Client: My target is a bacterial Ada metal-binding domain-containing protein: MKAWTLLGADGQTYPSPVPGLLGGHRKSRIYGRLDCPVALRAIARGGYVKERVFFLDEATARAAGYRPCARCMEEAYREWKVDLPCGGEFIR

My starting nanobody, numbered sequentially along the chain, is: QVQLQESGGGLVQAGGSLRLSCAVSGITSSSYYSYWYRQAPGKQRELVAIISSYGNTNYADSAKGRFTISRDNTKNTVYLQMDNLKPEDTAVYYCNAYYRSTYYWGQGTQVTVSS

In silico complex, binder last:
């Protein structure tokens, strides 16, 4: 049986029988769609890959303390930004 | 109130097909995640398929290639098309949604696959 390494709500990895739908960046604590153009450009440059994590879904990413990408998940970001942190620089 | 109602379950011979439907009410947008879980007698409930609010899908390995999750936004309904059914697919199937930080569950629909 194939297992996928995902990041859980507690910030620890776990084996999942279902692949993740979302990617995240461990250092910035931002999650987004796997096809996010910002993330894909960063992967192409080579440095981002080391920090990439994967989440089953949005619920898990939010519970793990990640916030939605303002670019590729605009509606989720709008809902989240009611409590916008200082220094958030993603497109509002 | 958000409510999810499954339908389309039943008895089918191995190799057959069923389509499950999950009618979603109380959510006025398409901005929710949808899931199909199943639970066989004596087993833990397992995730079978997921569709994001953006339409991206993933499947458990046991379902990949045989099952397809989809959404019709005009009917606010989520489907699970199940092809090439096997006796091991016998379970209660549950529709589940994640919307605005809350999970919602349906009551389940029985699928029984005879050999």
């Amino acid at each position: 049986m194939k297992a996928w390494t995902l990041l859980g709500a507690d910030g620890q990895t776990y084996p999942s029988p279902v692949p993740g739908l979302l990617g995240g960046h461990r250092k910035s604590r931002i999650y987004g769609r796997l096809d996010c153009p910002v993330a894909l450009r960063a992967i192409a440059r080579g440095g981002y890959v080391k920090e990439r994590v994967f989440f089953l879904d949005e619920a898990t990413a939010r519970a793990a303390g990640y916030r939605p990408c303002a670019r590729c998940m605009e509606e989720a970001y709008r809902e989240w930004k009611v409590d916008l942190p200082c220094g958030g620089e993603f497109i509002r | 109130q958000v409510q999810l109602q499954e339908s389309g379950g039943g008895l089918v011979q191995a190799g057959g097909s069923l389509r499950l439907s999950c009618a979603v009410s109380g959510i006025t947008s398409s901005s929710y995640y949808s899931y199909w879980y199943r639970q066989a007698p004596g087993k833990q409930r397992e995730l079978v398929a997921i569709i994001s609010s953006y339409g991206n899908t993933n499947y458990a390995d046991s379902a990949k290639g045989r099952f397809t999750i989809s959404r019709d936004n005009t009917k606010n309904t989520v489907y699970l098309q199940m092809d090439n059914l096997k006796p091991e697919d016998t379970a209660v199937y549950y529709c589940n949604a994640y919307y605005r930080s809350t999970y919602y569950w349906g009551q389940g629909t029985q699928v029984t696959v005879s050999s």

Consultant: Every structure and binding outcome here comes from computation, not from experiment.

Client: First, Y33F, Y35I, Y54S and Y98D. The binder's Y33 rests against target L21, D57 and E58, Y35 hydrogen-bonds to target D57, Y54 lies on target R33 and M73, and Y98 meets target A59. Should I expect these mutations to leave binding intact, or change it?

Consultant: Change it, much for the worse, in the prediction. No reliable complex emerges. Three aromatic rings and the hydroxyl that bonds to target D57 disappear together, so no single mutation can be blamed.

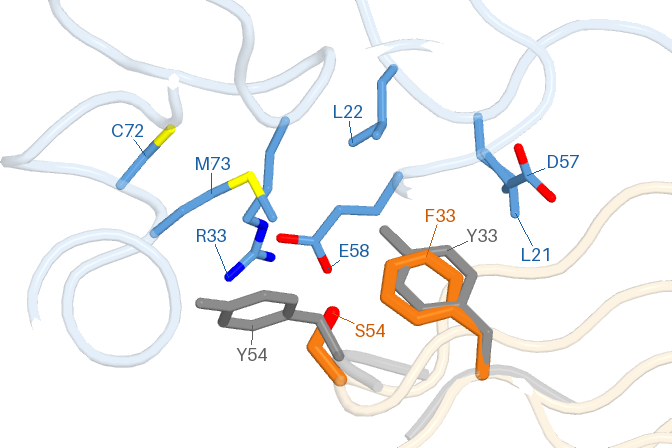
Y33F and Y54S overlaid on the earlier pose near target L21, R33, D57, E58 and M73, with old side chains gray, new ones orange and target residues blue. Throughout, dashed lines are the polar contacts of just the one model drawn; the text follows the consensus of the predictions, so the two can differ.

Client: In CDR1, S31 hydrogen-bonds to target E75, and in CDR2, S52 grazes target L21. Do S31R and S52T hurt binding?

Consultant: Yes, predicted binding suffers badly, and the binder's placement becomes uncertain. Arginine might seem suited to a glutamate, but both replacements are bulkier than serine and either may fit poorly.

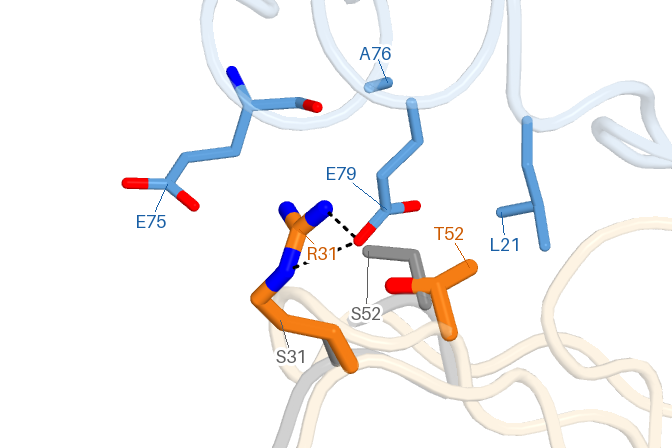
S31R and S52T near target L21, E75 and E79.

Client: The binder's N56 skims target L21 and R33, while N58 touches target P19 and L21 and hydrogen-bonds to the backbone of P19 and G20. What do N56L and N58I do to affinity?

Consultant: They reduce predicted affinity, leaving no trustworthy pose. Branched hydrophobic side chains may be awkward beside this stretch of target backbone, though the pair cannot be separated.

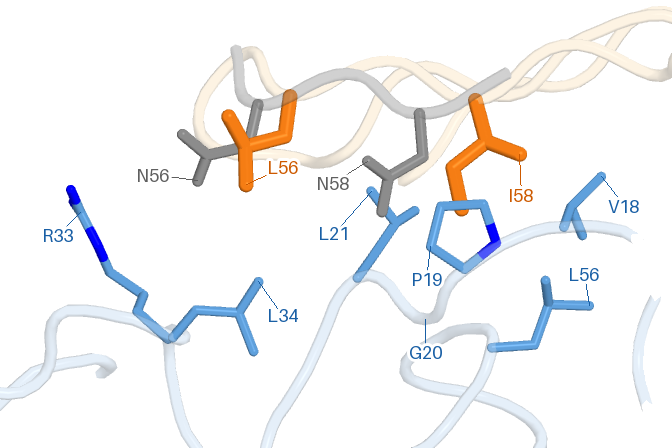
N56L and N58I near target P19, G20, L21 and R33.

Client: Next come Y54G, T57I, Y98H and Y103F. Y54 covers target R33 and M73, T57 brushes target L21, and both CDR3 tyrosines touch target A59. Is the target held more firmly than by the running best?

Consultant: No, far less firmly, by prediction, and the binder finds no settled position. Removing the whole side chain at 54 is a plausible cause, but it is one mutation among four.

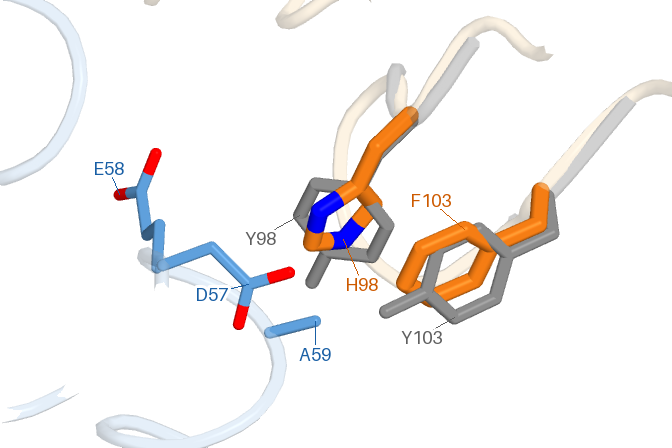
Y98H and Y103F overlaid on the earlier pose near target D57, E58 and A59.

Client: Take Y33N with Y54F. Y33 sits against target L21, D57 and E58, and Y54 against target R33 and M73. Should I expect binding to stay intact?

Consultant: Expect a large change for the worse, with no dependable modelled complex. Phenylalanine keeps the ring at 54, whereas asparagine gives up the broad surface at 33, which I infer is the costlier change.

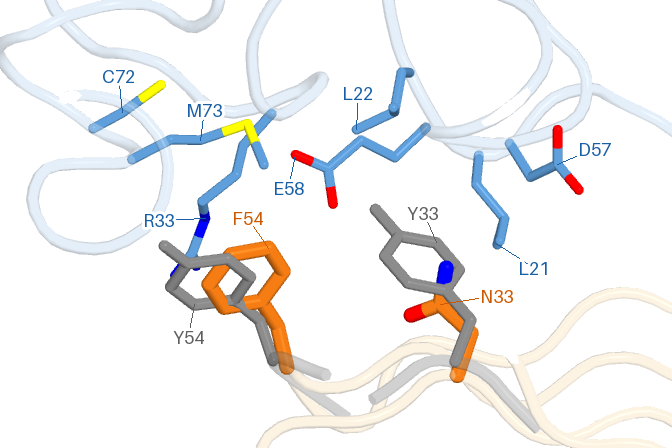
Y33N and Y54F near target L21, R33, D57, E58 and M73.

Client: Does S52V with Y54S hurt? S52 only just reaches target L21, and Y54 leans on target R33 and M73.

Consultant: Yes, predicted binding falls sharply and the docking is unresolved. Serine probably cannot cover the long arginine and methionine side chains as a ring does, and valine may crowd position 52.

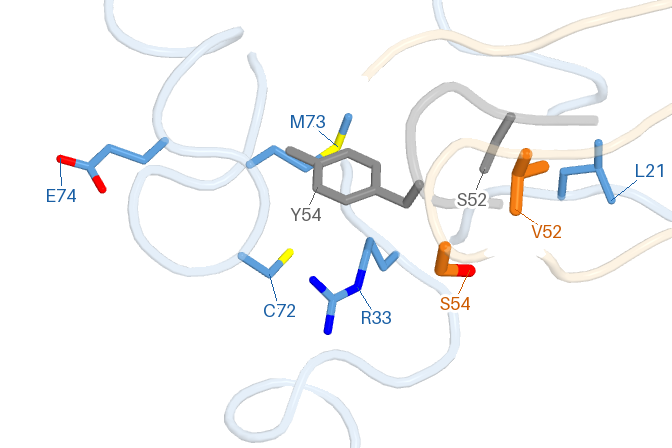
S52V and Y54S near target L21, R33 and M73.

Client: Now S31T, I50N, Y59D and Y103F. S31 bonds to target E75, I50 contacts target L21, Y59 lightly touches target P17, V18 and P19, and Y103 meets target A59. What happens to affinity?

Consultant: It is predicted to drop steeply, without a credible pose. Putting polar asparagine against the target's leucine could be costly, although the other mutations may contribute.

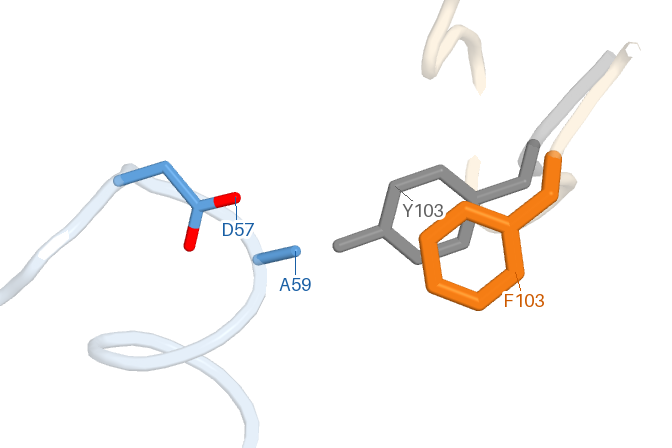
Y103F overlaid on the earlier pose near target D57 and A59.

Client: I50 presses on target L21, which S52 grazes. I'm curious whether I50G and S52R give a firmer grip than the running best.

Consultant: No, the predicted grip is far weaker, and no clear arrangement forms. Glycine removes a hydrophobic contact while arginine brings bulk and charge toward the same leucine, and either could be harmful.

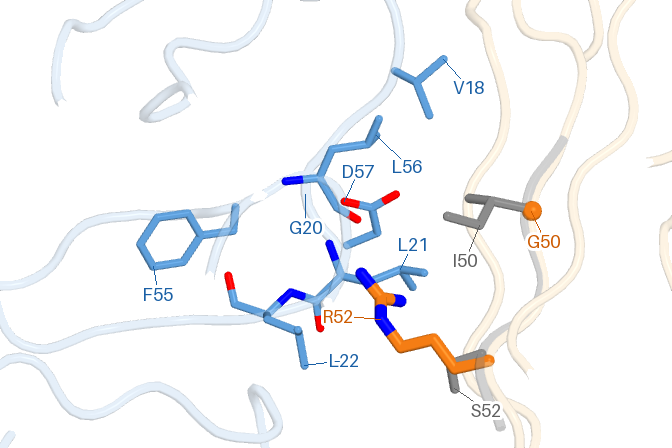
I50G and S52R overlaid on the earlier pose near target V18, L21 and L56.

Client: Consider Y33W and Y99R. Y33 contacts target L21, D57 and E58, while Y99 in CDR3 has no lasting partner. Will binding stay the same or change?

Consultant: It changes greatly for the better in the prediction, and this variant becomes the running best. W33 keeps those contacts, reaches target L22 and hydrogen-bonds to E58. R99 forms a salt bridge with target E79, and the binder's unchanged R100 now lies against E79 and pairs with target D83. The larger ring, with its NH donor, seems to suit a partly hydrophobic, partly acidic patch, while the arginines complement an acidic helix. Neither mutation can claim the gain alone.

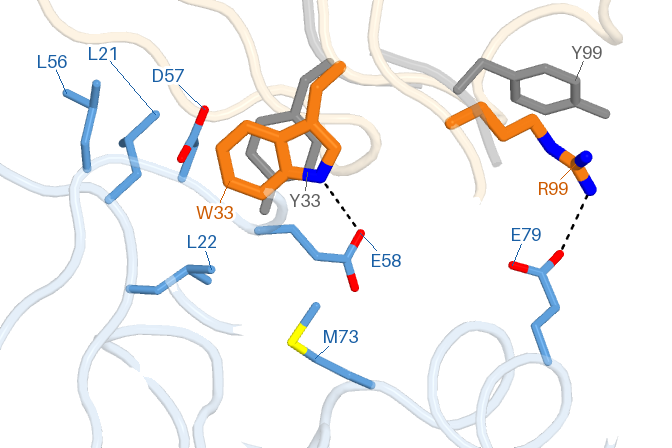
Y33W and Y99R near target L21, L22, D57, E58 and E79.

Client: On that background, Y54 touches target R33 and M73, and Y98 touches target E58 and A59. Do Y54L and Y98R hurt binding?

Consultant: Yes, severely, according to the prediction, which cannot place the binder reliably. Both positions lose flat rings that leucine and arginine may replace poorly.

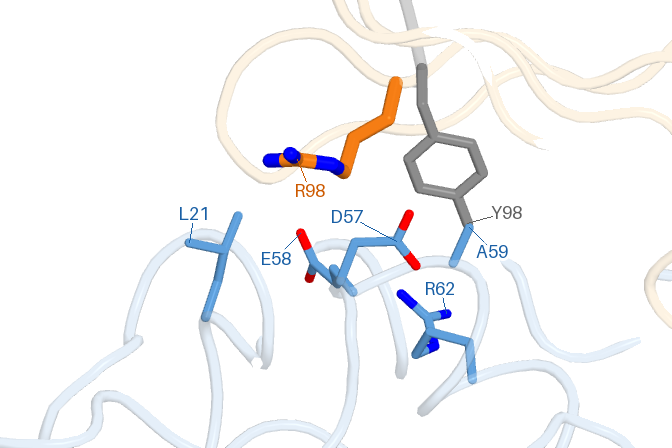
Y98R near target D57, E58, A59 and R62.

Client: What about Y98R with R100Y? Y98 rests on target E58 and A59, while R100 lies along target E79 and forms a salt bridge with D83. What does the swap do to affinity?

Consultant: It greatly reduces predicted affinity, although a complex still forms. R98 keeps only target A59. Y100 touches target E58, R62 and E79, hydrogen-bonding to the last two, and I50 gains target L56. However, the salt bridge to D83 goes, as do W33's bond to target E58 and Y103's contact with target A59. The new contacts apparently cannot repay those losses.

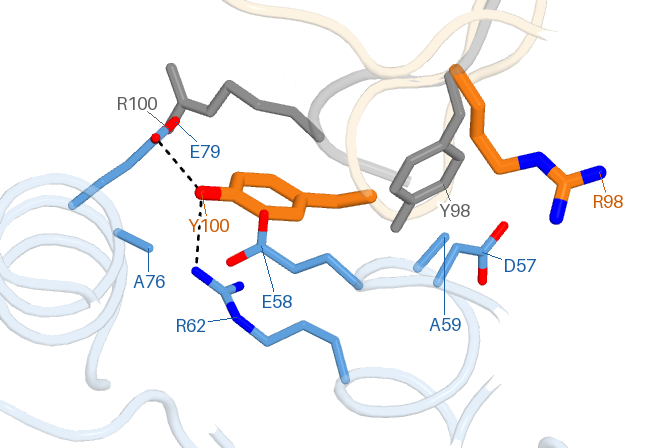
Y98R and R100Y near target E58, A59, R62 and E79, with the old binder overlaid on the new pose.

Client: W33 spans target L21, L22, D57 and E58, bonding to E58. N58 touches target P19 and L21 and bonds to the P19 and G20 backbone. Would W33Y with N58G hold the target more firmly than the running best?

Consultant: No, much less firmly, as modelled. Y33 retains only target D57 and E58, without the hydrogen bond, and G58 merely skims target V18 and L21. Losing tryptophan's reach to the leucines is a likely cause, though both positions shed contacts.

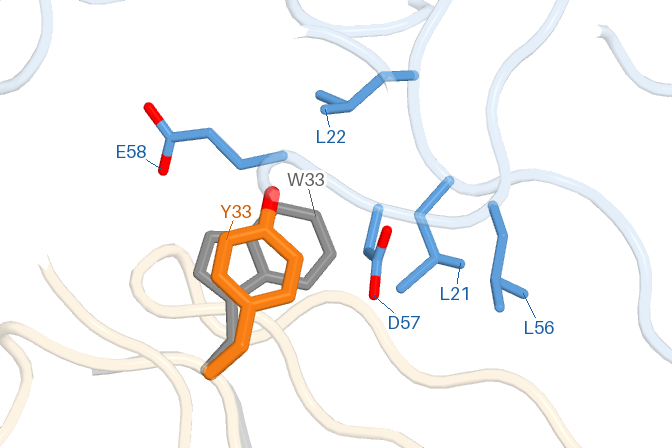
W33Y near target L21, L22, D57 and E58.

Client: Y35 touches and hydrogen-bonds to target D57, and Y54 lies over target R33 and M73. Should I expect Y35F and Y54R to leave binding intact?

Consultant: No, expect it to become much worse, with no convincing predicted pose. Phenylalanine lacks the hydroxyl for D57, and arginine at 54 may be repelled by the target's R33.

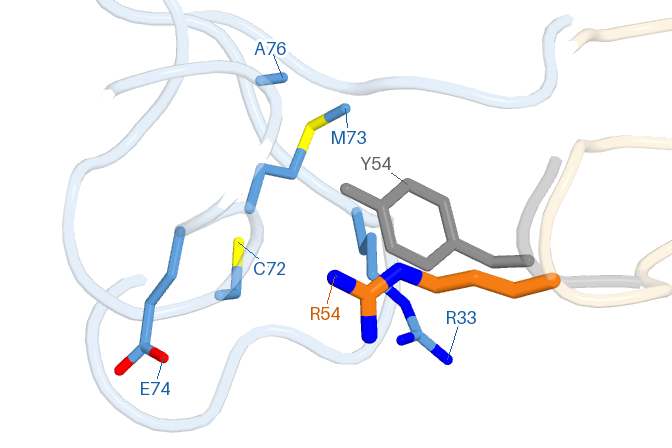
Y54R overlaid on the earlier pose near target R33 and M73.

Client: N56 brushes target L21 and R33, and N58 has its backbone bonds to target P19 and G20, plus contacts with P19 and L21. Do N56A and N58G hurt?

Consultant: No, they help predicted binding, giving a new running best. A56 and G58 only graze target L21, and G58 also skims V18, so the contacts do not explain the gain. Smaller residues may let CDR2 settle better: the binder's Y54 now bonds to the backbone of target L21 and touches L22 and R33. Since N58G is tolerated here, W33Y looks the likelier cause of the earlier loss.

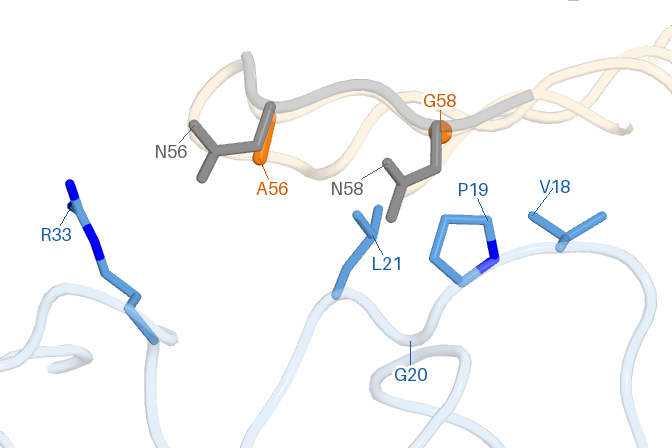
N56A and N58G near target V18, P19, G20, L21 and R33.

Client: From there, take Y54L, G58R, Y98L and R99W. Y54 engages target L21, L22 and R33, G58 skims target V18 and L21, Y98 meets target E58 and A59, and R99 pairs with target E79. What do they do to affinity?

Consultant: They cut predicted affinity sharply, and the pose becomes doubtful. Two rings and a salt bridge are removed while position 58 gains bulk, any of which could matter.

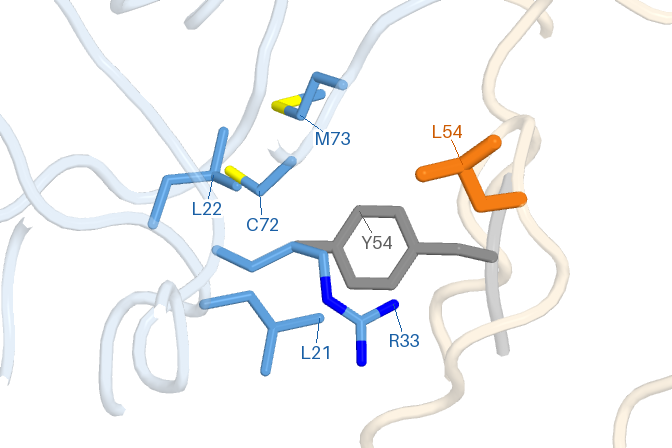
Y54L near target L21, L22, R33 and M73.

Client: Then Y54D, T57Y, G58M and R100H. Y54 contacts target L21, L22 and R33, T57 and G58 brush L21, and R100 engages target E79 and D83. Is binding firmer than with the running best?

Consultant: No, it is predicted to be far weaker, with no well-defined complex. Aspartate might attract target R33 but offers little to L22, and shorter, mostly neutral histidine is unlikely to preserve the D83 salt bridge. Added bulk at 57 and 58 may also interfere.

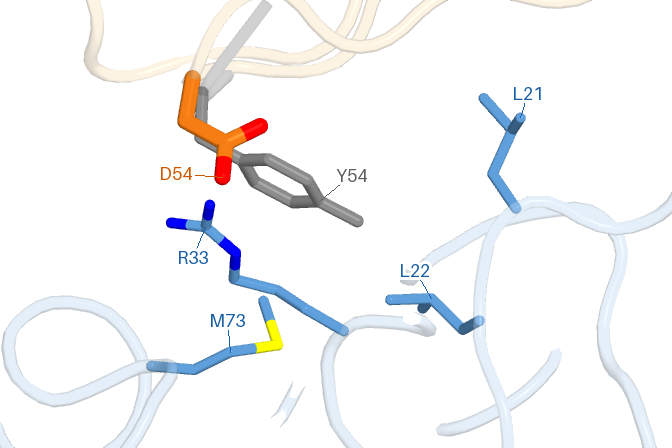
Y54D overlaid on the earlier pose near target L21, L22, R33 and M73.

Client: Consider S52N, Y54S, G58V and Y98Q. S52 has no steady partner, Y54 meets target L21, L22 and R33, G58 grazes target V18 and L21, and Y98 touches target E58 and A59. Would binding hold or change?

Consultant: It changes much for the worse in the prediction, and the binder's position is uncertain. Trading two aromatic contacts for smaller polar side chains is a reasonable explanation, but nothing isolates it.

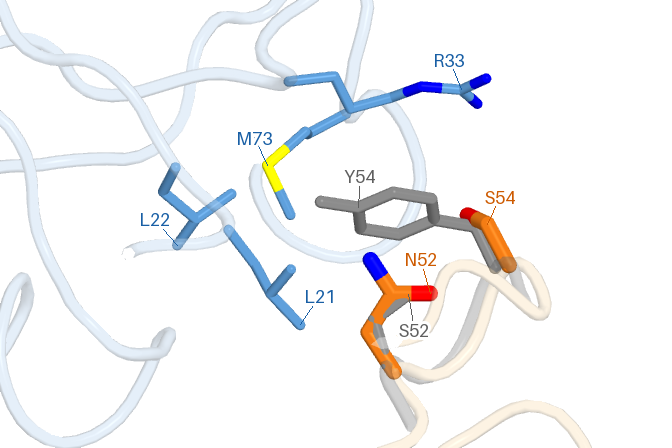
S52N and Y54S overlaid on the earlier pose near target L21, L22, R33 and M73.

Client: Take S31N, Y54F, Y59S and Y103F. S31 now lacks a steady contact, and Y54 bonds to the target's L21 backbone and touches L22 and R33. Y59 skims target P17, V18 and P19, and Y103 meets target A59. Do these hurt binding?

Consultant: No, predicted binding improves, and this variant becomes the running best. N31 hydrogen-bonds to target E75. F54 loses the backbone bond but covers target L22, R33 and M73, suggesting that the ring matters more than the hydroxyl. S59 and F103 keep their predecessors' contacts. The binder's A56 also settles against target L21, and its framework D61 gains a backbone-to-backbone hydrogen bond with target P17. The credit cannot be divided among the four.

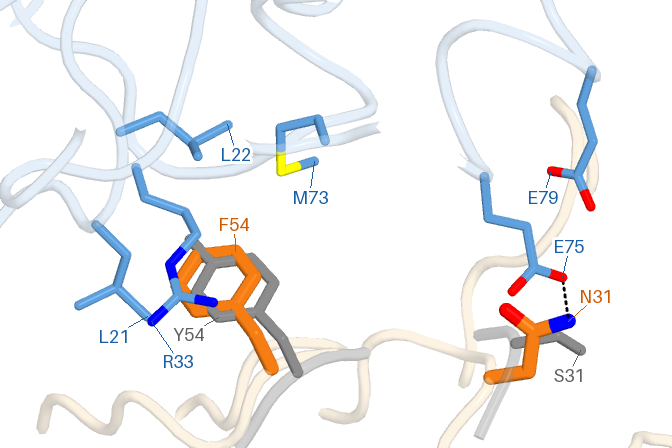
S31N and Y54F near target L22, R33, M73 and E75.

Client: Which design is best overall?

Consultant: That last variant, with a confidently modelled interface and far better predicted binding than the start. It carries S31N, Y33W, Y54F, N56A, N58G, Y59S, Y99R and Y103F: QVQLQESGGGLVQAGGSLRLSCAVSGITSSNYWSYWYRQAPGKQRELVAIISSFGATGSADSAKGRFTISRDNTKNTVYLQMDNLKPEDTAVYYCNAYRRSTFYWGQGTQVTVSS

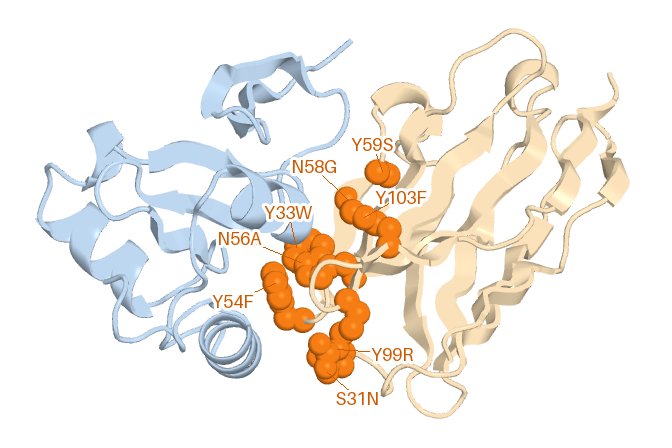
The final complex, with the target pale blue, the binder pale orange and side chains that differ from the start as orange spheres.

Client: What does this target want from a binder?

Consultant: The predictions favor hydrophobic cover around the target's L21 and L22, with polar partners for its acidic residues. On the binder, that means tryptophan at 33, reaching both leucines and bonding to target E58, and an aromatic ring at 54 over target L22, R33 and M73. I50 and framework L47 add hydrophobic contact around target L56, while framework D61 meets target M1, K2 and P17.

They also favor Y35 and N31 as hydrogen-bond partners for target D57 and E75, arginines at 99 and 100 for target E79 and D83, and rings at 98 and 103 against target A59. Small residues suit 56 and 58.

Avoid losing the rings at 33, 54 or 98, replacing Y35, I50 or the two arginines, and enlarging 52 or 57. Every variant doing so has worse predicted binding, but each carries several mutations, so these preferences remain inferences.